Our target was a stress-response A/B barrel domain-containing protein from the Tremellomycetes fungi, and our binder was a nanobody of 118 residues.

Target sequence: MGKIVHIVLWKLKGPIANHEVAKEAISALYKVPGAEVMKLGPPLLDGRAKGFNWGLYSIFSSAEALQKYAVSEAHVKVVENNVKPNVEDLIAYDFELDE

Starting nanobody: QVQLVESGGGLVQPGGSLRLSCAASGFTFSDYAMTWVRQAPGKGPEWIAVIYDNGKTLRTDSTKGRFTISRDNAKNTLYLQMTSLKPEDTALYYCAKLDKPFGYTDYRGPGTQVTVSS

In silico complex, binder last:
């Protein structure tokens, strides 16, 4: 089983004035263990982003590692307290790296 | 509204077997990956197994192949077949619906208690 790329794209709630607070709250994901790589950032080209305006790129060593991360208490707490209150929609898109 | 209800737990002697069930409603069951997780007293949650919408499965190495996840999409039911049970398998077992694809878990059931004791 190869490494897993875990991508999440979000539509942040509310007007632009709220988005810096939302991004700060979502940054709590950096404190959740399990990923080999984790990065947050905006789209470079808003016109093609379909309203999604914040993104997560992450890499996990295996599908098992991603599953353990997904169900972990630390991850669940950050999602419930920091992510869900600040997002109105998301796309999650995972794929395996060939190796 | 999403509901998950586990059953099939109970008291069992070491070496015994149990089949846990998770009845699902309020969503299109066949569209989602489903997982089993257990939590022993004083410990964090431990992932056991996942079954994807295409029927593929993964399971944790820690149970040494003694537990098998399966699903019946016609009955909206998830299963965990447990064999060769040991005292360290004592825990609350619950099922969870995963967001597509490996997102975060939105919903879980209240769980069913498994106690392995002489």
């Amino acid at each position: 089983m190869g490494k897993i790329v875990h991508i999440v794209l979000w539509k942040l709630k509310g007007p632009i004035a709220n988005h810096e607070v939302a991004k700060e709250a979502i940054s709590a994901l950096y404190k959740v263990p399990g990923a080999e790589v984790m990065k947050l950032g905006p789209p470079l080209l808003d016109g093609r982003a379909k309203g999604f305006n914040w993104g997560l790129y992450s890499i996990f060593s295996s599908a098992e590692a991603l599953q353990k991360y997904a169900v972990s208490e630390a991850h669940v707490k950050v999602v419930e307290n920091n992510v869900k209150p600040n997002v109105e929609d998301l796309i999650a898109y995972d794929f395996e790296l060939d190796e | 509204q999403v509901q998950l209800v586990e059953s099939g737990g109970g008291l069992v002697q070491p070496g015994g077997s149990l089949r846990l069930s998770c009845a699902a409603s309020g969503f299109t069951f066949s569209d989602y990956a489903m997982t089993w997780v257990r939590q022993a007293p004083g410990k964090g949650p431990e992932w056991i197994a996942v079954i994807y919408d295409n029927g593929k499965t993964l399971r944790t190495d820690s149970t040494k192949g003694r537990f098998t996840i399966s699903r019946d999409n016609a009955k909206n039911t998830l299963y965990l077949q447990m064999t060769s049970l040991k005292p360290e398998d004592t825990a609350l077992y619950y099922c969870a619906k995963l967001d597509k694809p490996f997102g975060y878990t939105d919903y879980r059931g209240p769980g069913t208690q498994v106690t392995v004791s002489s």

The site was mainly a helical stretch of the target, from Ala63 to Lys84, together with strand residues including His6, Leu90, Ala92 and Asp94. Every structure and outcome you will meet here was computed, and none was measured at the bench. Each mutant was built on the best design so far, the template, and compared with it. All substitutions were in the nanobody, numbered sequentially rather than by an antibody scheme.

## Mutant 1

We begin in CDR3 with p.Phe102Asn, which was disfavored by the calculation. A small amide replaced an aromatic ring, but neither the starting nanobody nor the mutant could be placed reliably on the target, so contacts offered no explanation.

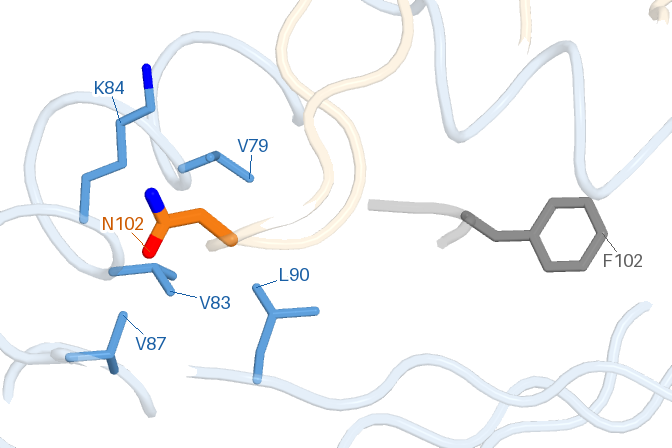
Here p.Phe102Asn appears near target Val79, Val83 and Leu90, with the old binder laid onto the new pose, the old side chain gray, the new one orange and target residues blue. Throughout, dashed lines are the polar contacts of just the one model drawn; a bond that most other predictions lack is treated as absent in the text.

## Mutant 2

The calculation was essentially indifferent to p.Thr105Phe. A large ring in place of this small polar CDR3 residue left the binding geometry unsettled, and the starting design remained the template.

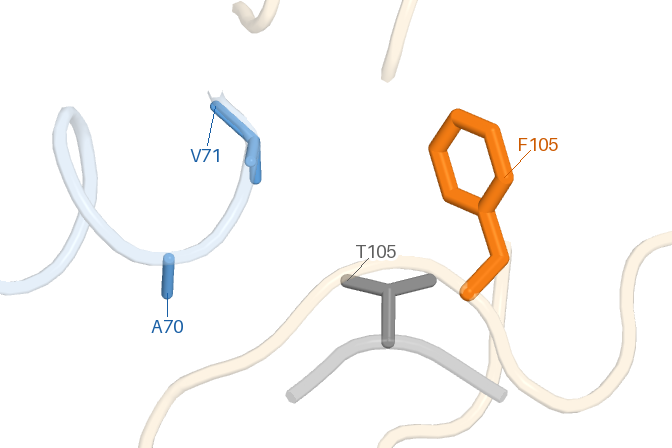
This view shows p.Thr105Phe with target Ala70 and Val71.

## Mutant 3

The combination p.Leu58Gly + p.Leu98Ser + p.Pro101Ile was disfavored. It removed a leucine from each of CDR2 and CDR3 and released a proline's hold on the backbone. With no dependable model of the complex, the cause stayed open.

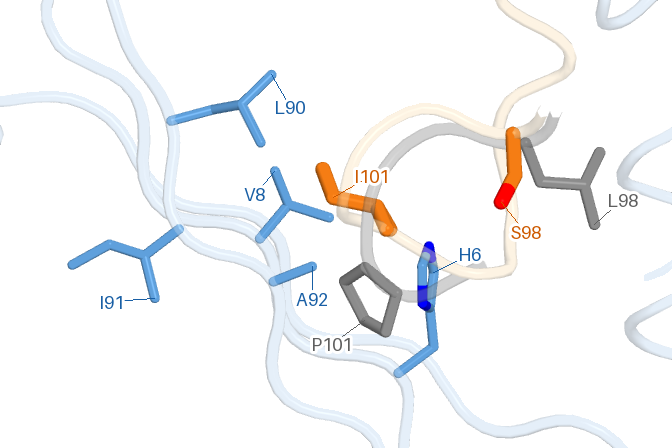
The old binder is laid onto the new pose to show p.Leu98Ser + p.Pro101Ile with target His6, Leu90 and Ala92.

## Mutant 4

Next came p.Val50Gln + p.Lys100Val + p.Phe102Ser, also disfavored. CDR2 gained an amide while CDR3 lost a charge and a ring, and the placement remained too uncertain to interpret.

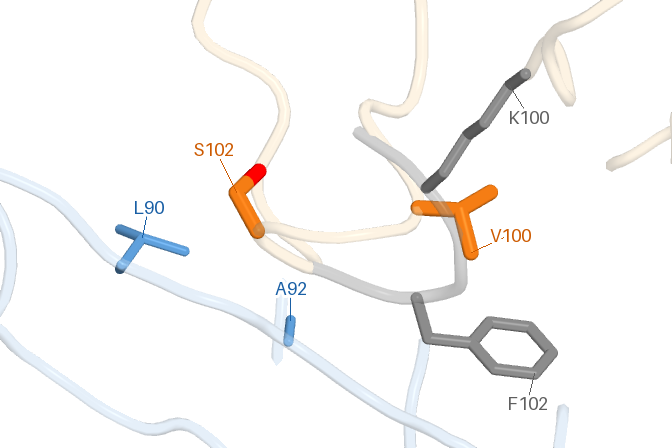
Target Leu90 and Ala92 accompany p.Lys100Val + p.Phe102Ser, with the old binder superposed on the new pose.

## Mutant 5

In CDR2, p.Tyr52Ile was disfavored. Isoleucine offered neither the ring nor the hydroxyl of tyrosine, though there were no trustworthy contacts to say whether either mattered.

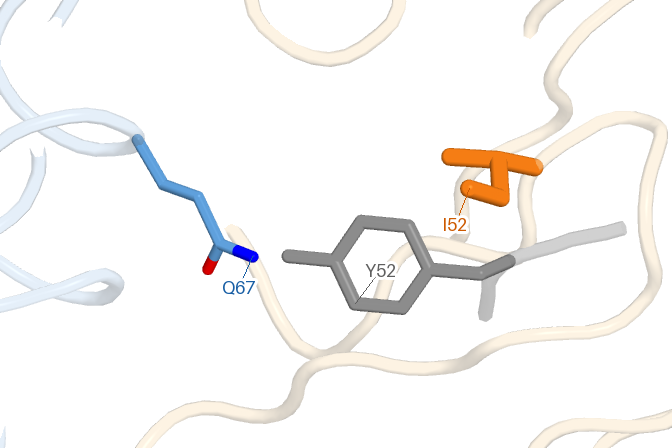
The substitution p.Tyr52Ile is drawn with target Gln67.

## Mutant 6

Given p.Tyr104Arg, the calculation favored the template. Trading an aromatic side chain for a flexible, positively charged one still produced no well-defined complex.

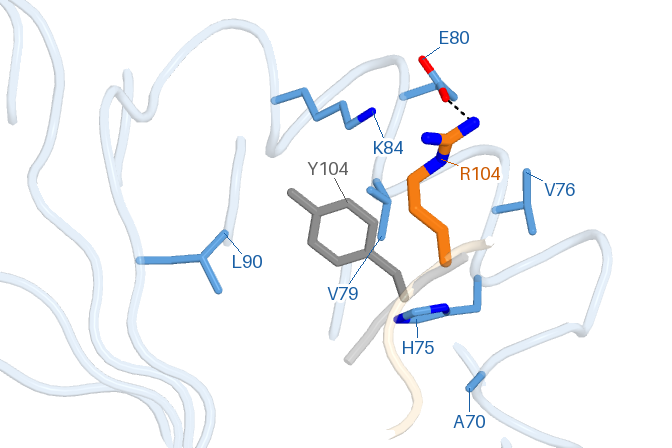
Here we see p.Tyr104Arg with target residues including Val76, Val79 and Glu80.

## Mutant 7

Together, p.Tyr52Phe + p.Gly103Pro + p.Tyr104Gly were disfavored. Adding a proline and moving a glycine may have altered the shapes open to CDR3, but the binding mode was again unresolved. The starting design stayed as the template.

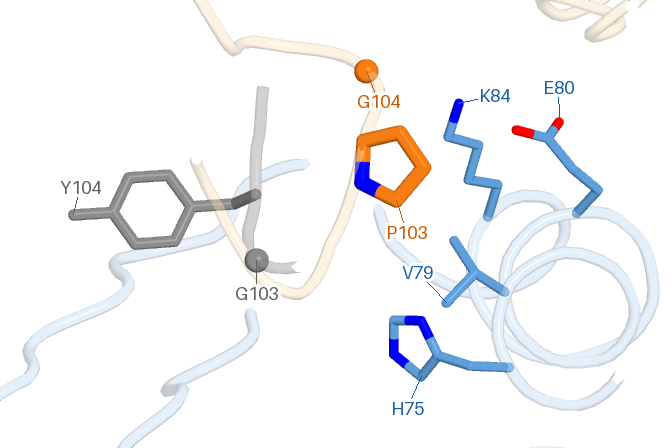
With the old binder laid onto the new pose, p.Gly103Pro + p.Tyr104Gly appear beside target His75, Val79, Glu80 and Lys84.

## Mutant 8

The substitution p.Gly103Tyr was strongly favored by the calculation and was carried forward. For the first time, the nanobody had a credible position on the target. Where glycine had offered no side chain, binder Tyr103 hydrogen-bonded to target Gln67 and rested against Ala70.

Its neighbors could now be read too. Binder Phe102 lay against target Val79, Val83, Lys84, Val87 and Leu90, a largely hydrophobic patch, while binder Tyr104 met target Val76, Val79 and Glu80 and hydrogen-bonded to Lys84. The new tyrosine probably helped by combining a ring with a polar tip, and losing glycine's flexibility may also have steadied the loop.

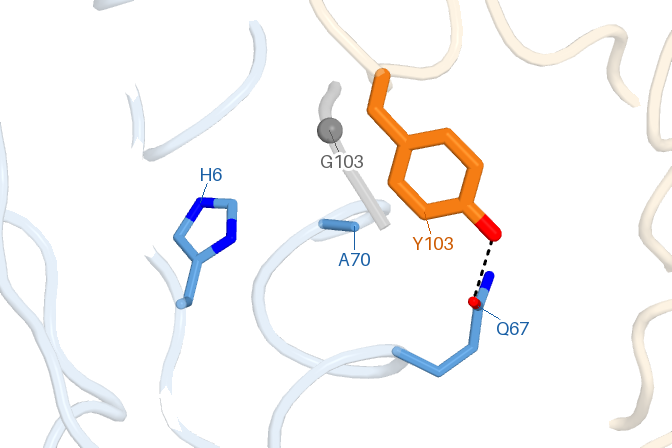
This close-up shows p.Gly103Tyr with target His6, Gln67 and Ala70.

## Mutant 9

On the new template, p.Asp106Gly was disfavored. The aspartate had no consistent partner on the target, and the glycine only grazed target Glu80. The binder even gained contacts, including a hydrogen bond from its Tyr52 to target Gln67, so the interface did not explain the result. A looser loop was one possibility.

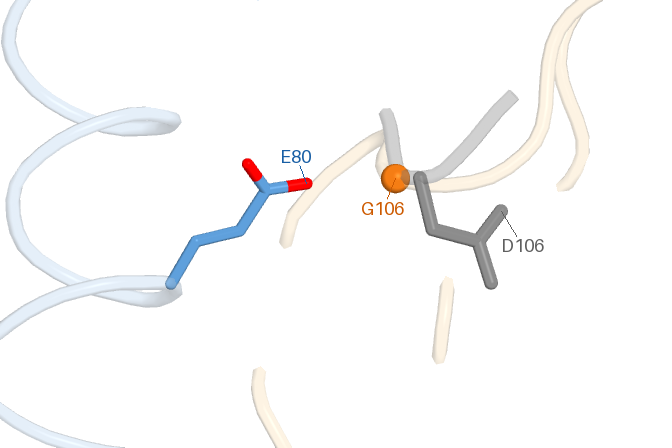
Target Glu80 is shown alongside p.Asp106Gly.

## Mutant 10

The set p.Pro101Trp + p.Tyr103Asp + p.Asp106Ser was disfavored. The nanobody shifted, and its Trp101 covered the hydrophobic patch where proline had only brushed target Leu90, while binder Phe102 lost much of its contact there. Binder Asp103 gave up the tyrosine's contacts with target Gln67 and Ala70 for a salt bridge to target Lys84, to which binder Ser106 also hydrogen-bonded. But the new aspartate sat close to target Glu80, and that repulsion, with the lost aromatic contacts, may have outweighed the gains.

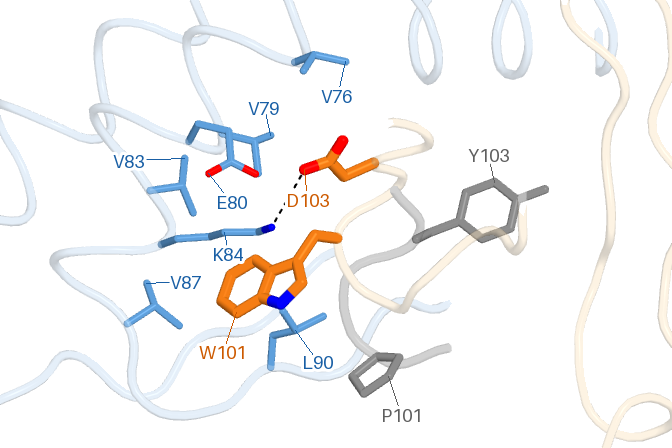
Here p.Pro101Trp + p.Tyr103Asp are seen with target Val79, Glu80, Lys84 and Leu90, the old binder overlaid on the new pose.

## Mutant 11

With p.Phe102Val + p.Tyr103Phe + p.Asp106Asn, the design was strongly disfavored, and it could no longer be placed with confidence. Valine offered less surface for the target's hydrophobic patch, and phenylalanine lacked a hydroxyl to offer target Gln67. Either loss could have mattered, but the three substitutions were not tested apart.

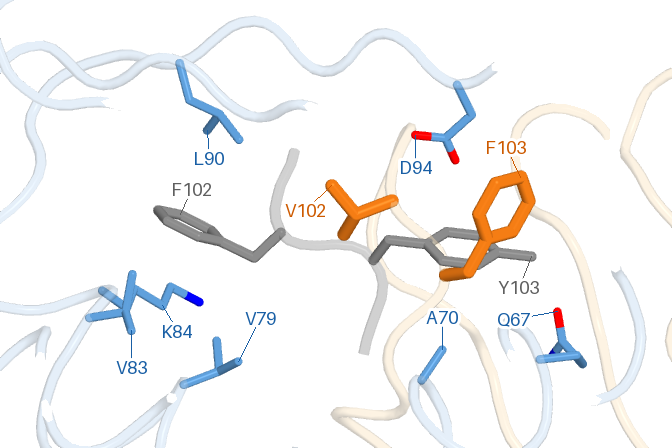
The mutant is laid onto the earlier design's pose to show p.Phe102Val + p.Tyr103Phe with target Gln67, Ala70, Val79 and Leu90.

## Mutant 12

The combination p.Lys100Gln + p.Phe102Tyr + p.Tyr104Trp was favored and became the template. The nanobody shifted on the site. Binder Gln100, replacing a lysine with no lasting contact, lay against target Ala92 and hydrogen-bonded to Asp94. Binder Tyr102 left the hydrophobic patch for target His6, Leu66, Ala70 and Asp94, forming its own hydrogen bond to that aspartate. Binder Trp104 gave up the tyrosine's bond to target Lys84, settled against target Val71 and Val76, and hydrogen-bonded to the Val71 backbone.

Notice that unchanged residues found new partners. Binder Tyr103 moved from target Gln67 and Ala70 to His75, Val79 and Lys84. The nanobody's framework residues Val37 and Pro45 reached target Val71, while its Thr60 lost a hydrogen bond to target Glu64. Hydrogen-bond donors on well-packed side chains plausibly suited this mixed surface, though the credit belonged to the substitutions as a group.

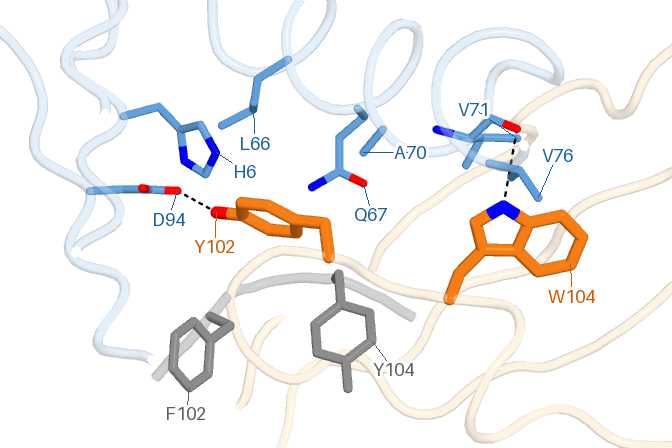
The old binder is superposed on the new pose to show p.Phe102Tyr + p.Tyr104Trp with target His6, Val71, Val76 and Asp94.

## Mutant 13

On its own, p.Tyr103Thr was disfavored. Tyrosine had spanned target His75, Val79 and Lys84, whereas threonine reached only Val79. Binder Trp104 and Thr105 also lost contact with target Val76, although binder Tyr52 gained a hydrogen bond to target Gln67. The ring seemed both to cover the helix and to hold its neighbors in place.

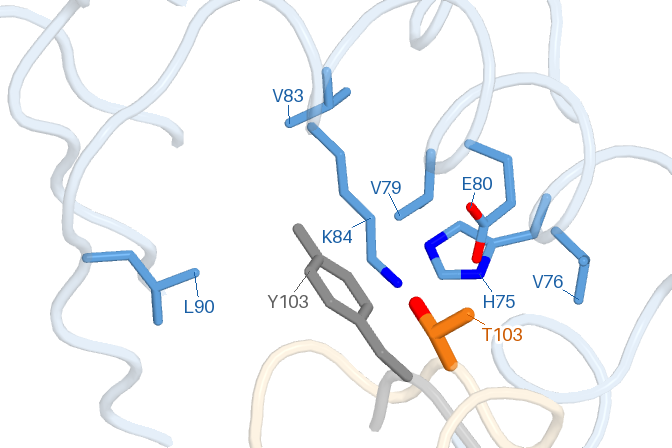
This view presents p.Tyr103Thr with target residues including His75, Val79 and Lys84.

## Mutant 14

Faced with p.Arg59His + p.Tyr103Ile + p.Thr105His, the calculation strongly favored the template. Binder position 59 only skimmed target Glu64, before and after. Binder Ile103 retained just target Val79, and binder Trp104 lost target Val76. Binder His105 kept the threonine's contact with that valine and added a hydrogen bond to target Glu80, apparently too little to repay the lost packing.

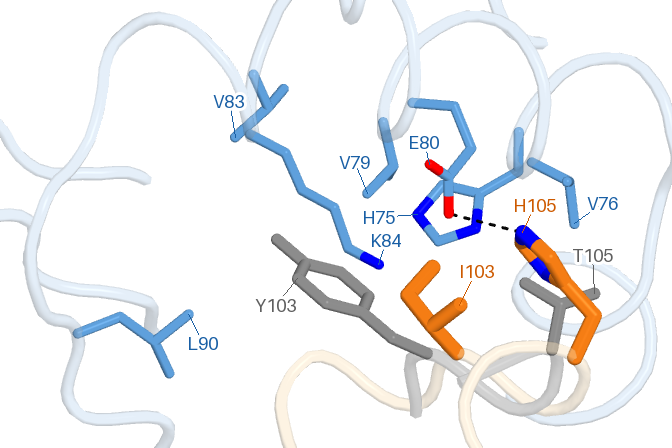
Target His75, Val76, Val79 and Glu80 are drawn with p.Tyr103Ile + p.Thr105His.

## Mutant 15

Then came p.Arg59Gln + p.Tyr102His + p.Tyr103Val, which was heavily disfavored. Binder position 59 stayed marginal. Binder His102 lost the tyrosine's contacts, including the bond to target Asp94, and merely brushed target Lys84. Binder Val103 met target Val76, Val79 and Glu80, while binder Trp104 and Thr105 came away from Val76. Losing both tyrosines probably cost more than a restored bond between binder Thr60 and target Glu64 returned.

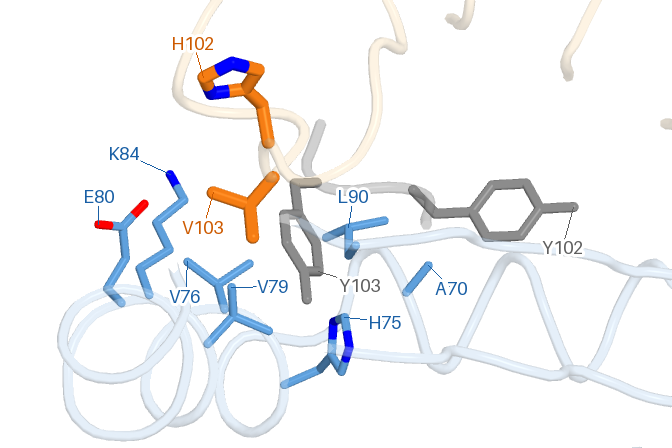
Here p.Tyr102His + p.Tyr103Val appear with target Val76, Val79, Glu80 and Lys84.

## Mutant 16

The substitutions p.Leu98His + p.Pro101Asn + p.Thr105Ser were strongly disfavored. Yet binder position 98 still grazed target Gln67, and position 101 still lay against target Leu90. Only position 105 loosened, from packing against target Val76 to glancing contact with Val76 and Glu80. The contacts hardly explained so large a drop, and the loss of proline's rigidity may have contributed.

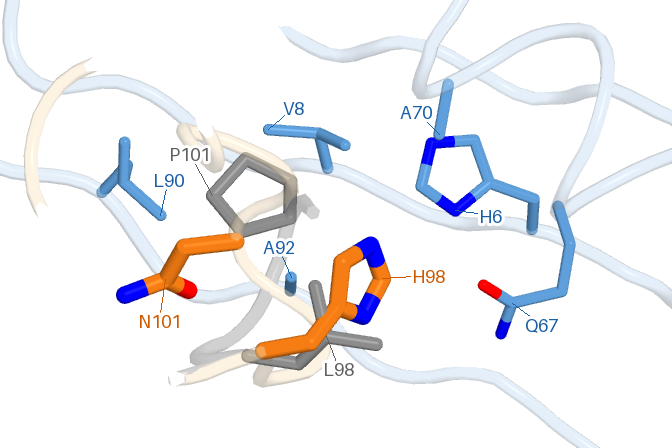
This close-up shows p.Leu98His + p.Pro101Asn with target residues including Gln67, Leu90 and Ala92.

## Mutant 17

As for p.Leu98Ser + p.Tyr102Asn + p.Thr105Gln, the calculation disfavored it by a wide margin. Binder Ser98 lost a faint contact with target Gln67. Binder Asn102 hydrogen-bonded to target His6 and met His75, but gave up Leu66, Ala70 and Asp94. Binder Gln105 kept target Val76 and added a bond to Glu80. Meanwhile binder Pro101 left target Leu90, binder Tyr103 left target His75, and binder Trp104 lost its bond to the target backbone. The new polar contacts seemed a poor exchange for losses all along the loop.

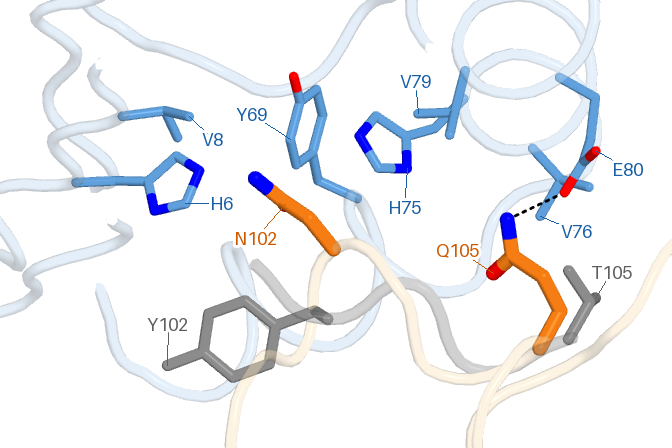
Target His6, His75, Val76 and Glu80 accompany p.Tyr102Asn + p.Thr105Gln.

## The design and its target

The best design overall was mutant 12, strongly favored over the start and with a confidently predicted interface. It carried p.Lys100Gln + p.Phe102Tyr + p.Gly103Tyr + p.Tyr104Trp.

Final nanobody: QVQLVESGGGLVQPGGSLRLSCAASGFTFSDYAMTWVRQAPGKGPEWIAVIYDNGKTLRTDSTKGRFTISRDNAKNTLYLQMTSLKPEDTALYYCAKLDQPYYWTDYRGPGTQVTVSS

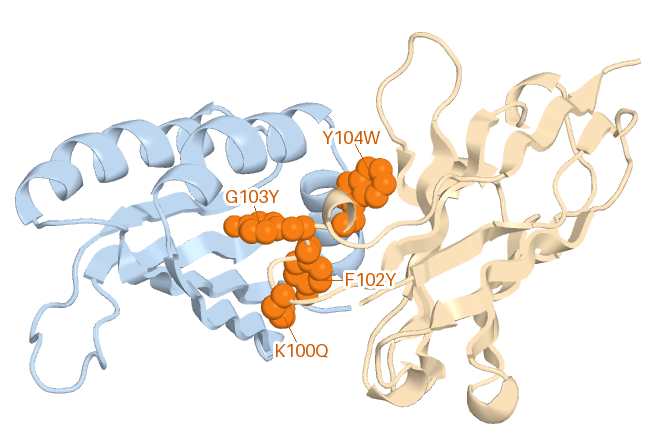
The whole final complex shows the target in pale blue and the binder in pale orange, with side chains that differ from the start as orange spheres.

So what did this target want? The predictions favored an aromatic run in CDR3, supported by framework Val37, Pro45 and Trp47 around target Val71. At binder position 103 they favored tyrosine, the best isolated lesson, since it outranked both glycine and threonine in single substitutions. As a group, they favored hydrogen-bonding side chains at 100 and 102, glutamine and tyrosine, facing target Asp94, and a broad ring with a donor at 104 against target Val71 and Val76. Binder Pro101 and Thr105 supplied compact contacts with target Leu90 and Val76.

The predictions argued against shrinking the rings at 102 and 103, even when hydrogen bonds appeared elsewhere, and more tentatively against loosening the loop. They also suggested care with acidic side chains aimed at target Lys84, because target Glu80 lay close by. Even in the final design, binder Asp106 made its salt bridge with that like charge beside it.